The target is an MBL fold metallo-hydrolase from Jeotgalibaca porci, possibly a single domain of it.

Target sequence: PFRISFLKTLHPVPCYALEIIEITTGKKLVFTADSGYLADFVSFSKDADVLLADTNFFQGQEGHKVHMTSYEVGNIAKEAKVQKLILTHLPPSGEWEKLLEEAKEAAGDVVVQLAEKDLQIII

Starting nanobody, numbered sequentially along the chain: QVQLVESGGGLVQAGGSLRLSCAASRRDDSINSMAWFRQAPGKEREFVAKIWVRNDHPTYGDSVKGRFTISRDKGKNTVYLQMDSLKPEDTAVYYCAALEIPIGPHPRPPEDYWGQGTQVTVSS

This is the structural model for those sequences.
Amino acid sequence: PFRISFLKTLHPVPCYALEIIEITTGKKLVFTADSGYLADFVSFSKDADVLLADTNFFQGQEGHKVHMTSYEVGNIAKEAKVQKLILTHLPPSGEWEKLLEEAKEAAGDVVVQLAEKDLQIII
Amino acid sequence: QVQLVESGGGLVQAGGSLRLSCAASRRDDSINSMAWFRQAPGKEREFVAKIWVRNDHPTYGDSVKGRFTISRDKGKNTVYLQMDSLKPEDTAVYYCAALEIPIGPHPRPPEDYWGQGTQVTVSS
Repeated sequence: PFRISFLKTLHPVPCYALEIIEITTGKKLVFTADSGYLADFVSFSKDADVLLADTNFFQGQEGHKVHMTSYEVGNIAKEAKVQKLILTHLPPSGEWEKLLEEAKEAAGDVVVQLAEKDLQIII
Repeated sequence: QVQLVESGGGLVQAGGSLRLSCAASRRDDSINSMAWFRQAPGKEREFVAKIWVRNDHPTYGDSVKGRFTISRDKGKNTVYLQMDSLKPEDTAVYYCAALEIPIGPHPRPPEDYWGQGTQVTVSS
């Protein structure tokens, strides 16, 4: 069975991030949904096996009220000590290799990858 | 397949220490983490500690934080639980687990592995 908990995000419309815990094994997945940066994401994501994070901006646009940057999500992943960070809600302009490199630099030891079509995570 | 064998359980007085070991039958690159759980009679299974295989980062349940330490010996495929300052409330069967989180375009279902358990009894 799963336990799902919610955190209200920073977004122009009501929007909630999800913490999903598989109760038998304690496997933890967090999905930020659409959000600007919130310090609460660090505690919400603490020790997650997978963090899926809204990464719509390249480094340099920190503090946006709608979406986060590669730097912000990488830093959240590092501070929360997550096992893997998956970037989603990617910039429409492309250049996703640049986004990934920026997030990896901010994330330190955390493994970082891009979301892509048909990617599955089984917990 | 991975087989897990726990050892090191036993009877100990309150305030004492025990070290549990969990030997894995082989290395398996698909394992995300090794963990300890415990279950006392009539209670639900409780998370105790977890260590990620990639970087040895440990996580602890609130009831054991500061008293228990999880560690790993990569060369022996073995995970340990050092239990200090034991309390009667720590009495339980302790289970080792090896946990998978498949990620990819066509992942196979996770094949989590559990040991048979080892009894820890803490007398007052």

Every structure and every verdict on binding here came from computation rather than measurement.

The first mutant combined N32D, H57T and P102I, and was predicted to diminish binding greatly. In CDR1, D32 traded a hydrogen bond to target D49 for a salt bridge with target K84. In CDR2, the shorter T57 lost histidine's hold on target D47 and K81, and binder R54 lost its salt bridge with target D109. In CDR3, I102 kept the backbone hydrogen bond to target I122 but not proline's packing. These losses probably outweighed the gains, and the starting design remained the template.

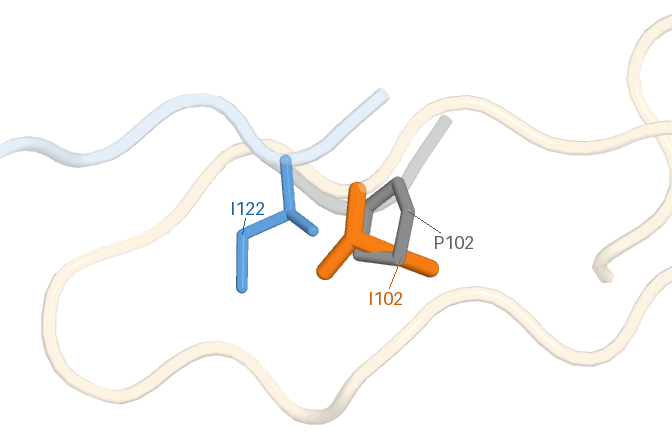
P102I beside target I122, with the old side chain gray, the new one orange and target residues blue. In every panel, a dashed line is a polar contact in that particular model; some don't hold up in repeat predictions, and the text doesn't count them.

I101Y, G104N and D112N, all in CDR3, were together predicted to be very harmful. No reliable pose emerged, leaving only the old contacts to reason from. Binder I101 had nestled against target K27, D49 and I123, G104 had paired its backbone with target Q120, and D112 had formed a salt bridge with target K27. Added bulk at 101 or 104, or the lost charge at 112, could have been responsible.

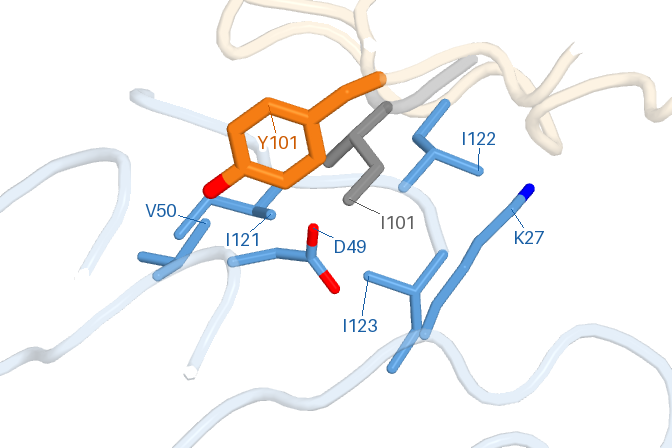
I101Y laid onto the template's pose, near target K27, D49 and I123.

With T59N and I103Y, predicted binding diminished. In CDR2, N59 rested against target D47 as threonine had. In CDR3, Y103 still lay against target K84 and I121 but lost isoleucine's contact with L119. A flat ring may fit this largely nonpolar patch less well than a branched aliphatic side chain.

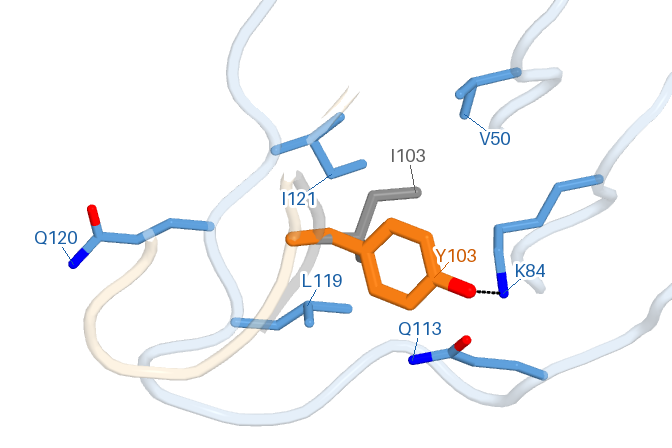
I103Y with target K84, L119 and I121.

The CDR3 pair E100Q and P102R was predicted to boost binding, and became the template. Both positions kept their backbone hydrogen bonds, Q100 to target K27 and R102 to target I122. Binder P110 gained packing against target I123, although proline's packing at 102 went, as did hydrogen bonds from binder W52 and P105. These contacts did not explain the gain. Both mutations made the loop more positive, which might suit a target surface with several acidic residues.

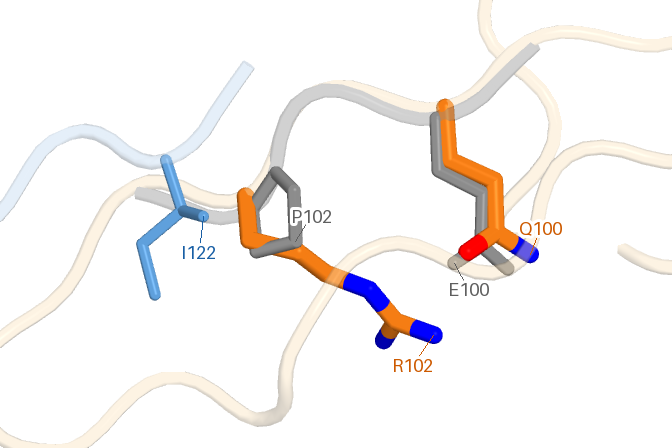
P102R and E100Q, shown with target I122.

Next came I101K and D112E, for which the prediction was a steep fall in binding. The complex could not be modelled reliably. Lysine would bring a positive charge near target K27, where isoleucine had offered nonpolar packing. Glutamate preserved the charge at 112, but its extra length may have spoiled the salt bridge with that same target lysine.

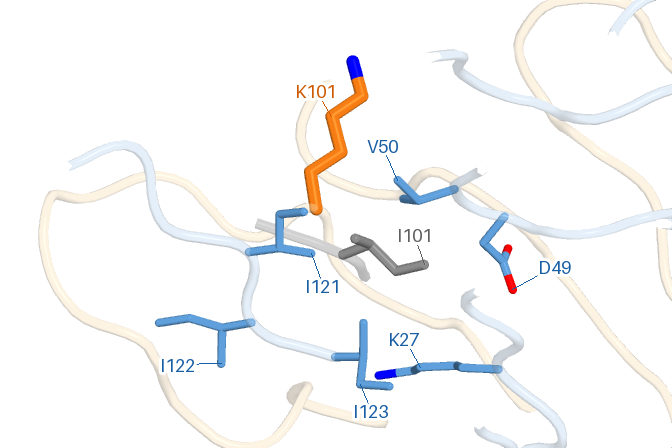
I101K overlaid on the template's pose, among target K27, D49 and I123.

I101V, P107A and E111Q were predicted to be harmless, with no clear benefit, so the template stayed. The smaller V101 still reached target K27, D49 and I123. Binder A107 kept its contact with target I122 and met Q120 through a backbone hydrogen bond instead of packing. Position 111 had no lasting contact in either form. CDR3 apparently tolerated this modest trimming.

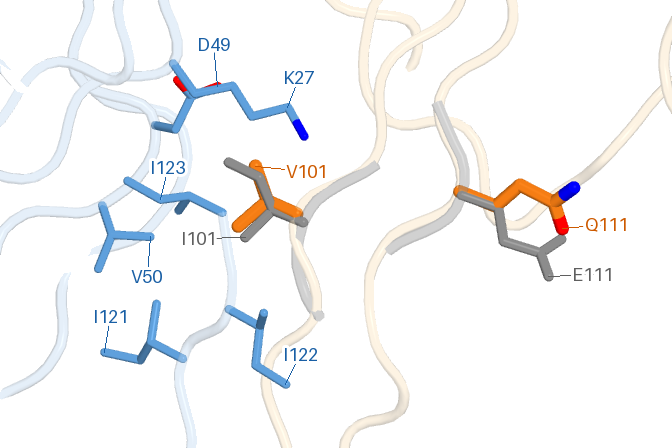
I101V and E111Q, with target K27, D49 and I123 among the residues drawn.

A mutant carrying R54Y and H57N in CDR2 was predicted to be harmful. Y54 still leaned on target V111 but lost arginine's hydrogen bond to the backbone of target D109. N57 gave up the hydrogen bond to target D47 and only grazed K81. Both replacements can form hydrogen bonds, but they seemingly lacked the reach or geometry needed here.

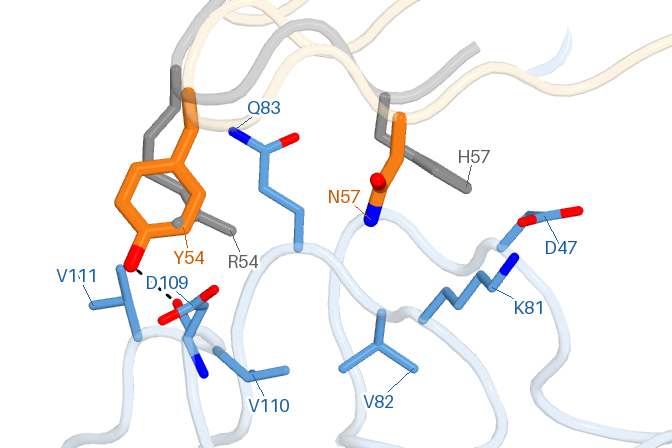
R54Y and H57N near target D47, K81, D109 and V111.

Pairing H57D with I103Q sharply diminished predicted binding and left no trustworthy pose. Aspartate would put a negative charge where histidine had hydrogen-bonded to target D47, inviting repulsion. Glutamine would put a polar amide where isoleucine had covered target K84, L119 and I121. Either could have done the damage.

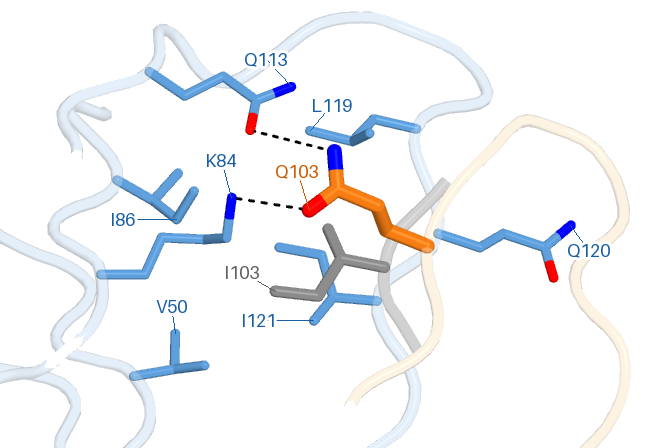
I103Q with target K84, L119 and I121.

R54N, H57E and T59N together were predicted to diminish binding. The short N54 lost contact with target D109 and V111. Binder E57 formed a salt bridge with target K81 but no longer bonded to D47, while N59 preserved threonine's hydrogen bond and packing with target D47. An exposed salt bridge competes with water, and this one apparently could not repay what was lost.

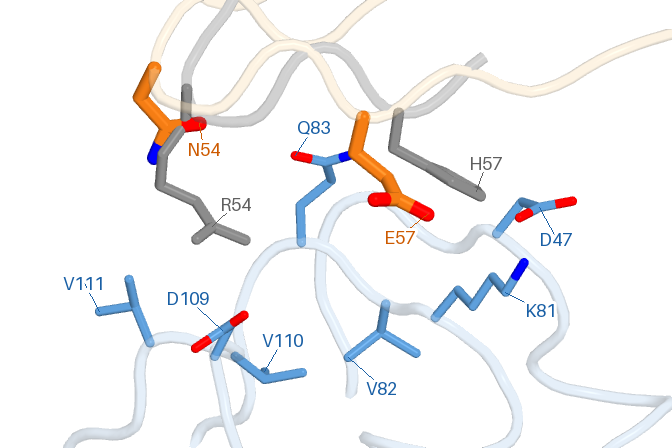
R54N and H57E near target D47, K81, D109 and V111.

The combination of V53T, I101V and P105L was predicted to be helpful, and was carried forward as the template. In CDR2, position 53 made no persistent contact before or after. V101 stayed against target D49 and I123 but let go of K27. Where P105 had only brushed the surface, L105 settled against target E116, D118 and L119. Leucine's longer reach was the likeliest source of the gain, since I101V had already appeared in a neutral mutant, though no variant isolated it.

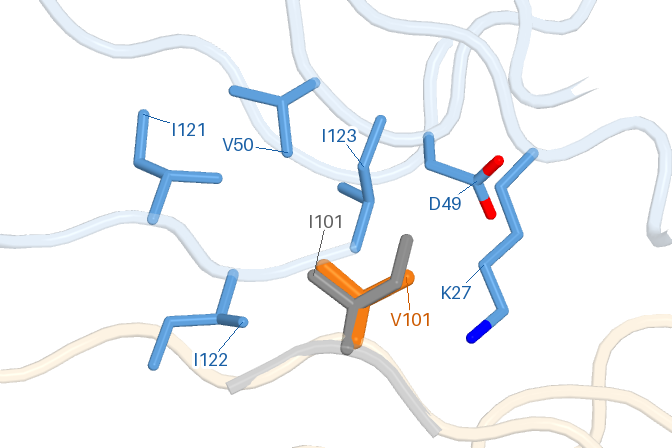
I101V with target K27, D49 and I123.

For V101S and I103L, the predicted effect was severe harm, and no dependable pose was found. Serine would remove much of the nonpolar surface that valine had presented to target D49 and I123. Leucine is as hydrophobic as isoleucine but branches farther from the backbone, which might alter the fit against target K84, L119 and I121. The two effects could not be separated.

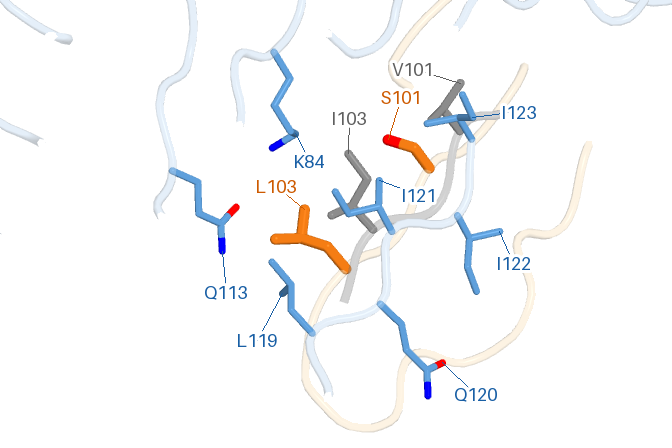
I103L and V101S near target K84, L119, I121 and I123.

P58T in CDR2 and E111Q in CDR3 were predicted to boost binding, and both entered the template. Neither position held a steady contact before or after. Elsewhere, binder framework residue R45 gained a hydrogen bond to the backbone of target T24, and binder N55 gained one to target Q83. Replacing proline may have let CDR2 settle differently, and removing a negative charge may have helped, but any effect was apparently indirect.

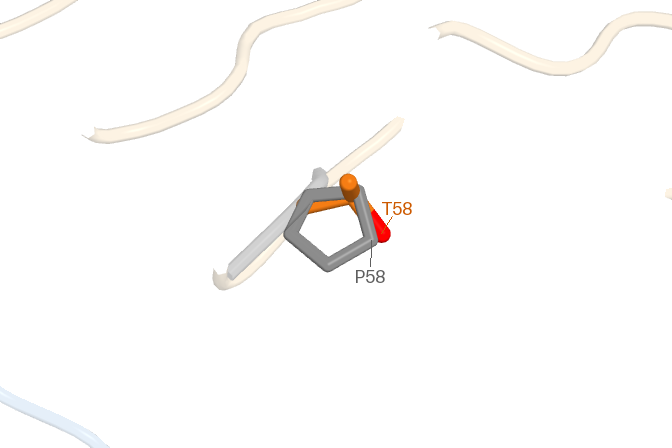
P58T, with no target residue close enough to be drawn.

W52R, N55S and L105P brought a large drop in predicted binding. Tryptophan in CDR2 had lain against target D47 and Q83 and hydrogen-bonded to D49. Arginine kept the Q83 packing but otherwise turned to the backbone of target D47, A48 and K81. The shorter S55 lost the hydrogen bonds to target Q83 and D109, binder R54 also released Q83, and P105 again only skimmed the surface. Both loops thus gave up contacts.

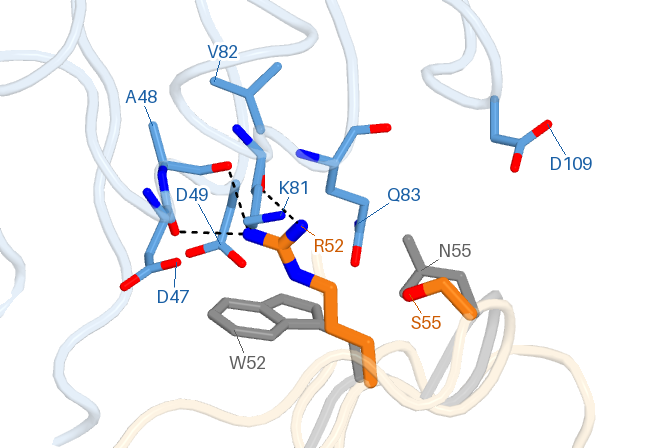
W52R and N55S near target D47, D49, Q83 and D109.

Introducing W52D and R102G was predicted to be very harmful. D52 touched only target Q83 and brought a negative charge near target D47 and D49. Its binder neighbours loosened too, R54 leaving target Q83 and V111, and N55 leaving Q83. G102 kept its backbone bond to target I122, though glycine may have made the loop more flexible. The pattern suggested that the tryptophan helped position the rest of CDR2.

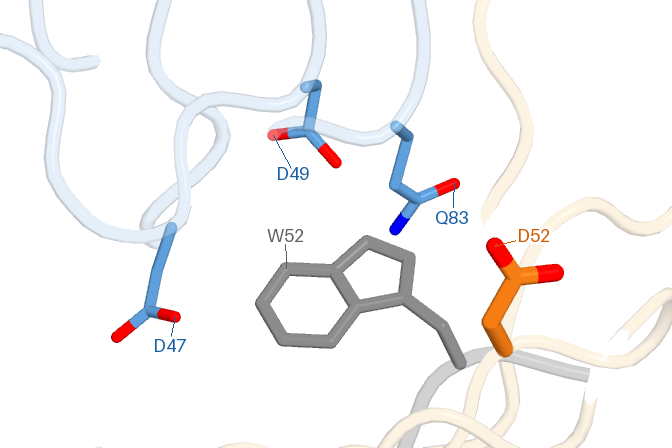
W52D with target D47, D49 and Q83.

The mutant with R54L, P107L and D112T was predicted to bind far more weakly. Leucine at 54 could not reproduce arginine's hydrogen bonds to target Q83 and D109, and binder N55 lost those partners as well. T112 touched target T25 in place of the salt bridge with K27. L107 retained its packing on target Q120 and I122, so the missing polar contacts were the more plausible cause.

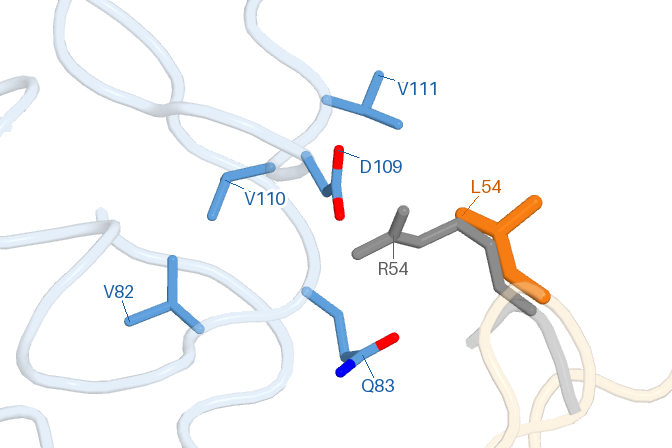
R54L near target Q83, D109 and V111.

When H57Y was combined with D112Q, predicted binding fell greatly, and the model offered no credible pose. Tyrosine might have been too large where histidine had rested against target K81. Glutamine could not form aspartate's salt bridge with target K27. Every mutant altering binder D112 had fared badly, though always alongside other mutations.

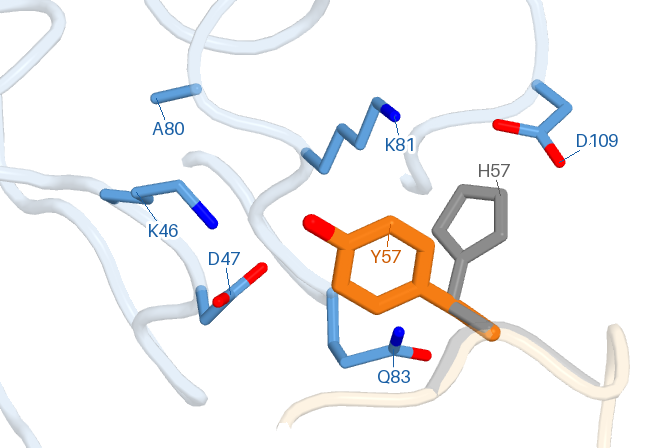
H57Y placed on the template's pose, near target D47 and K81.

W52R and Q100N were predicted to do substantial harm. N100 kept the backbone hydrogen bond to target K27. R52 again bonded to the backbone of target D47, A48 and K81, giving up tryptophan's packing on D47 and bond to D49. Binder R54 and N55 lost target Q83, and binder R45 lost target T24. With position 100 so little changed, the missing indole ring was the stronger suspect.

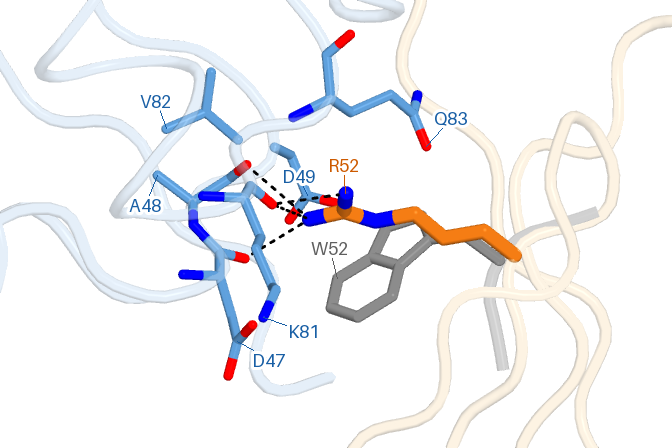
W52R with target D47, A48, D49, K81 and Q83.

The best design carried V53T, P58T, E100Q, I101V, P102R, P105L and E111Q. It had a confidently modelled interface and was predicted to bind far better than the starting nanobody.

Final sequence: QVQLVESGGGLVQAGGSLRLSCAASRRDDSINSMAWFRQAPGKEREFVAKIWTRNDHTTYGDSVKGRFTISRDKGKNTVYLQMDSLKPEDTAVYYCAALQVRIGLHPRPPQDYWGQGTQVTVSS

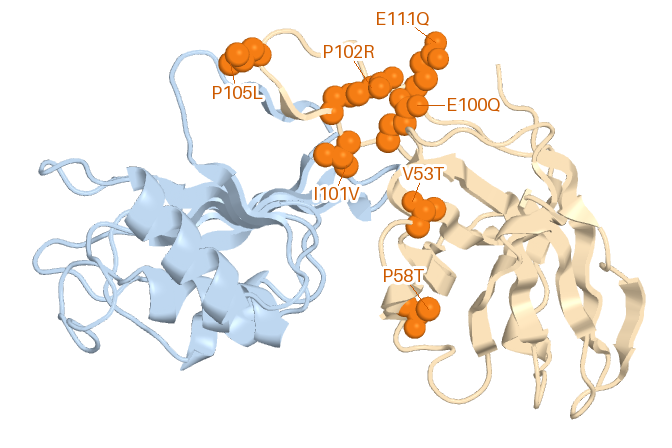
The whole final complex, with the target pale blue, the binder pale orange and side chains that differ from the start as orange spheres.

Because mutations always came in groups, the preferences at individual positions are inferences. The predictions favor a CDR3 that pairs its backbone with target Q120 and I122, through binder G104 and position 102, and covers the nearby surface with aliphatic side chains. That means valine or isoleucine at binder 101, isoleucine at 103, and leucine at 105 to reach target E116, D118 and L119. Binder D112 is best kept for its salt bridge with target K27.

In CDR2, the predictions favor the broad ring of W52 against target D47 and Q83, the long R54 and polar N55 bonding to target Q83 and D109, and H57 against target K81. Binder K50, never varied, supplied a salt bridge to target D49. Room for improvement appeared at the lightly engaged position 105, at positions such as 100 and 102 that bond through their backbone, and at positions out of contact, with a possible benefit from less negative charge in CDR3.

The predictions argue against charged replacements for binder W52, polar or aromatic residues at 101 and 103, and substitutions at 54, 57 or 112. Even conservative swaps such as I103L and D112E appeared only in mutants predicted to bind far worse, and a new salt bridge or hydrogen bond was no guarantee of a better prediction.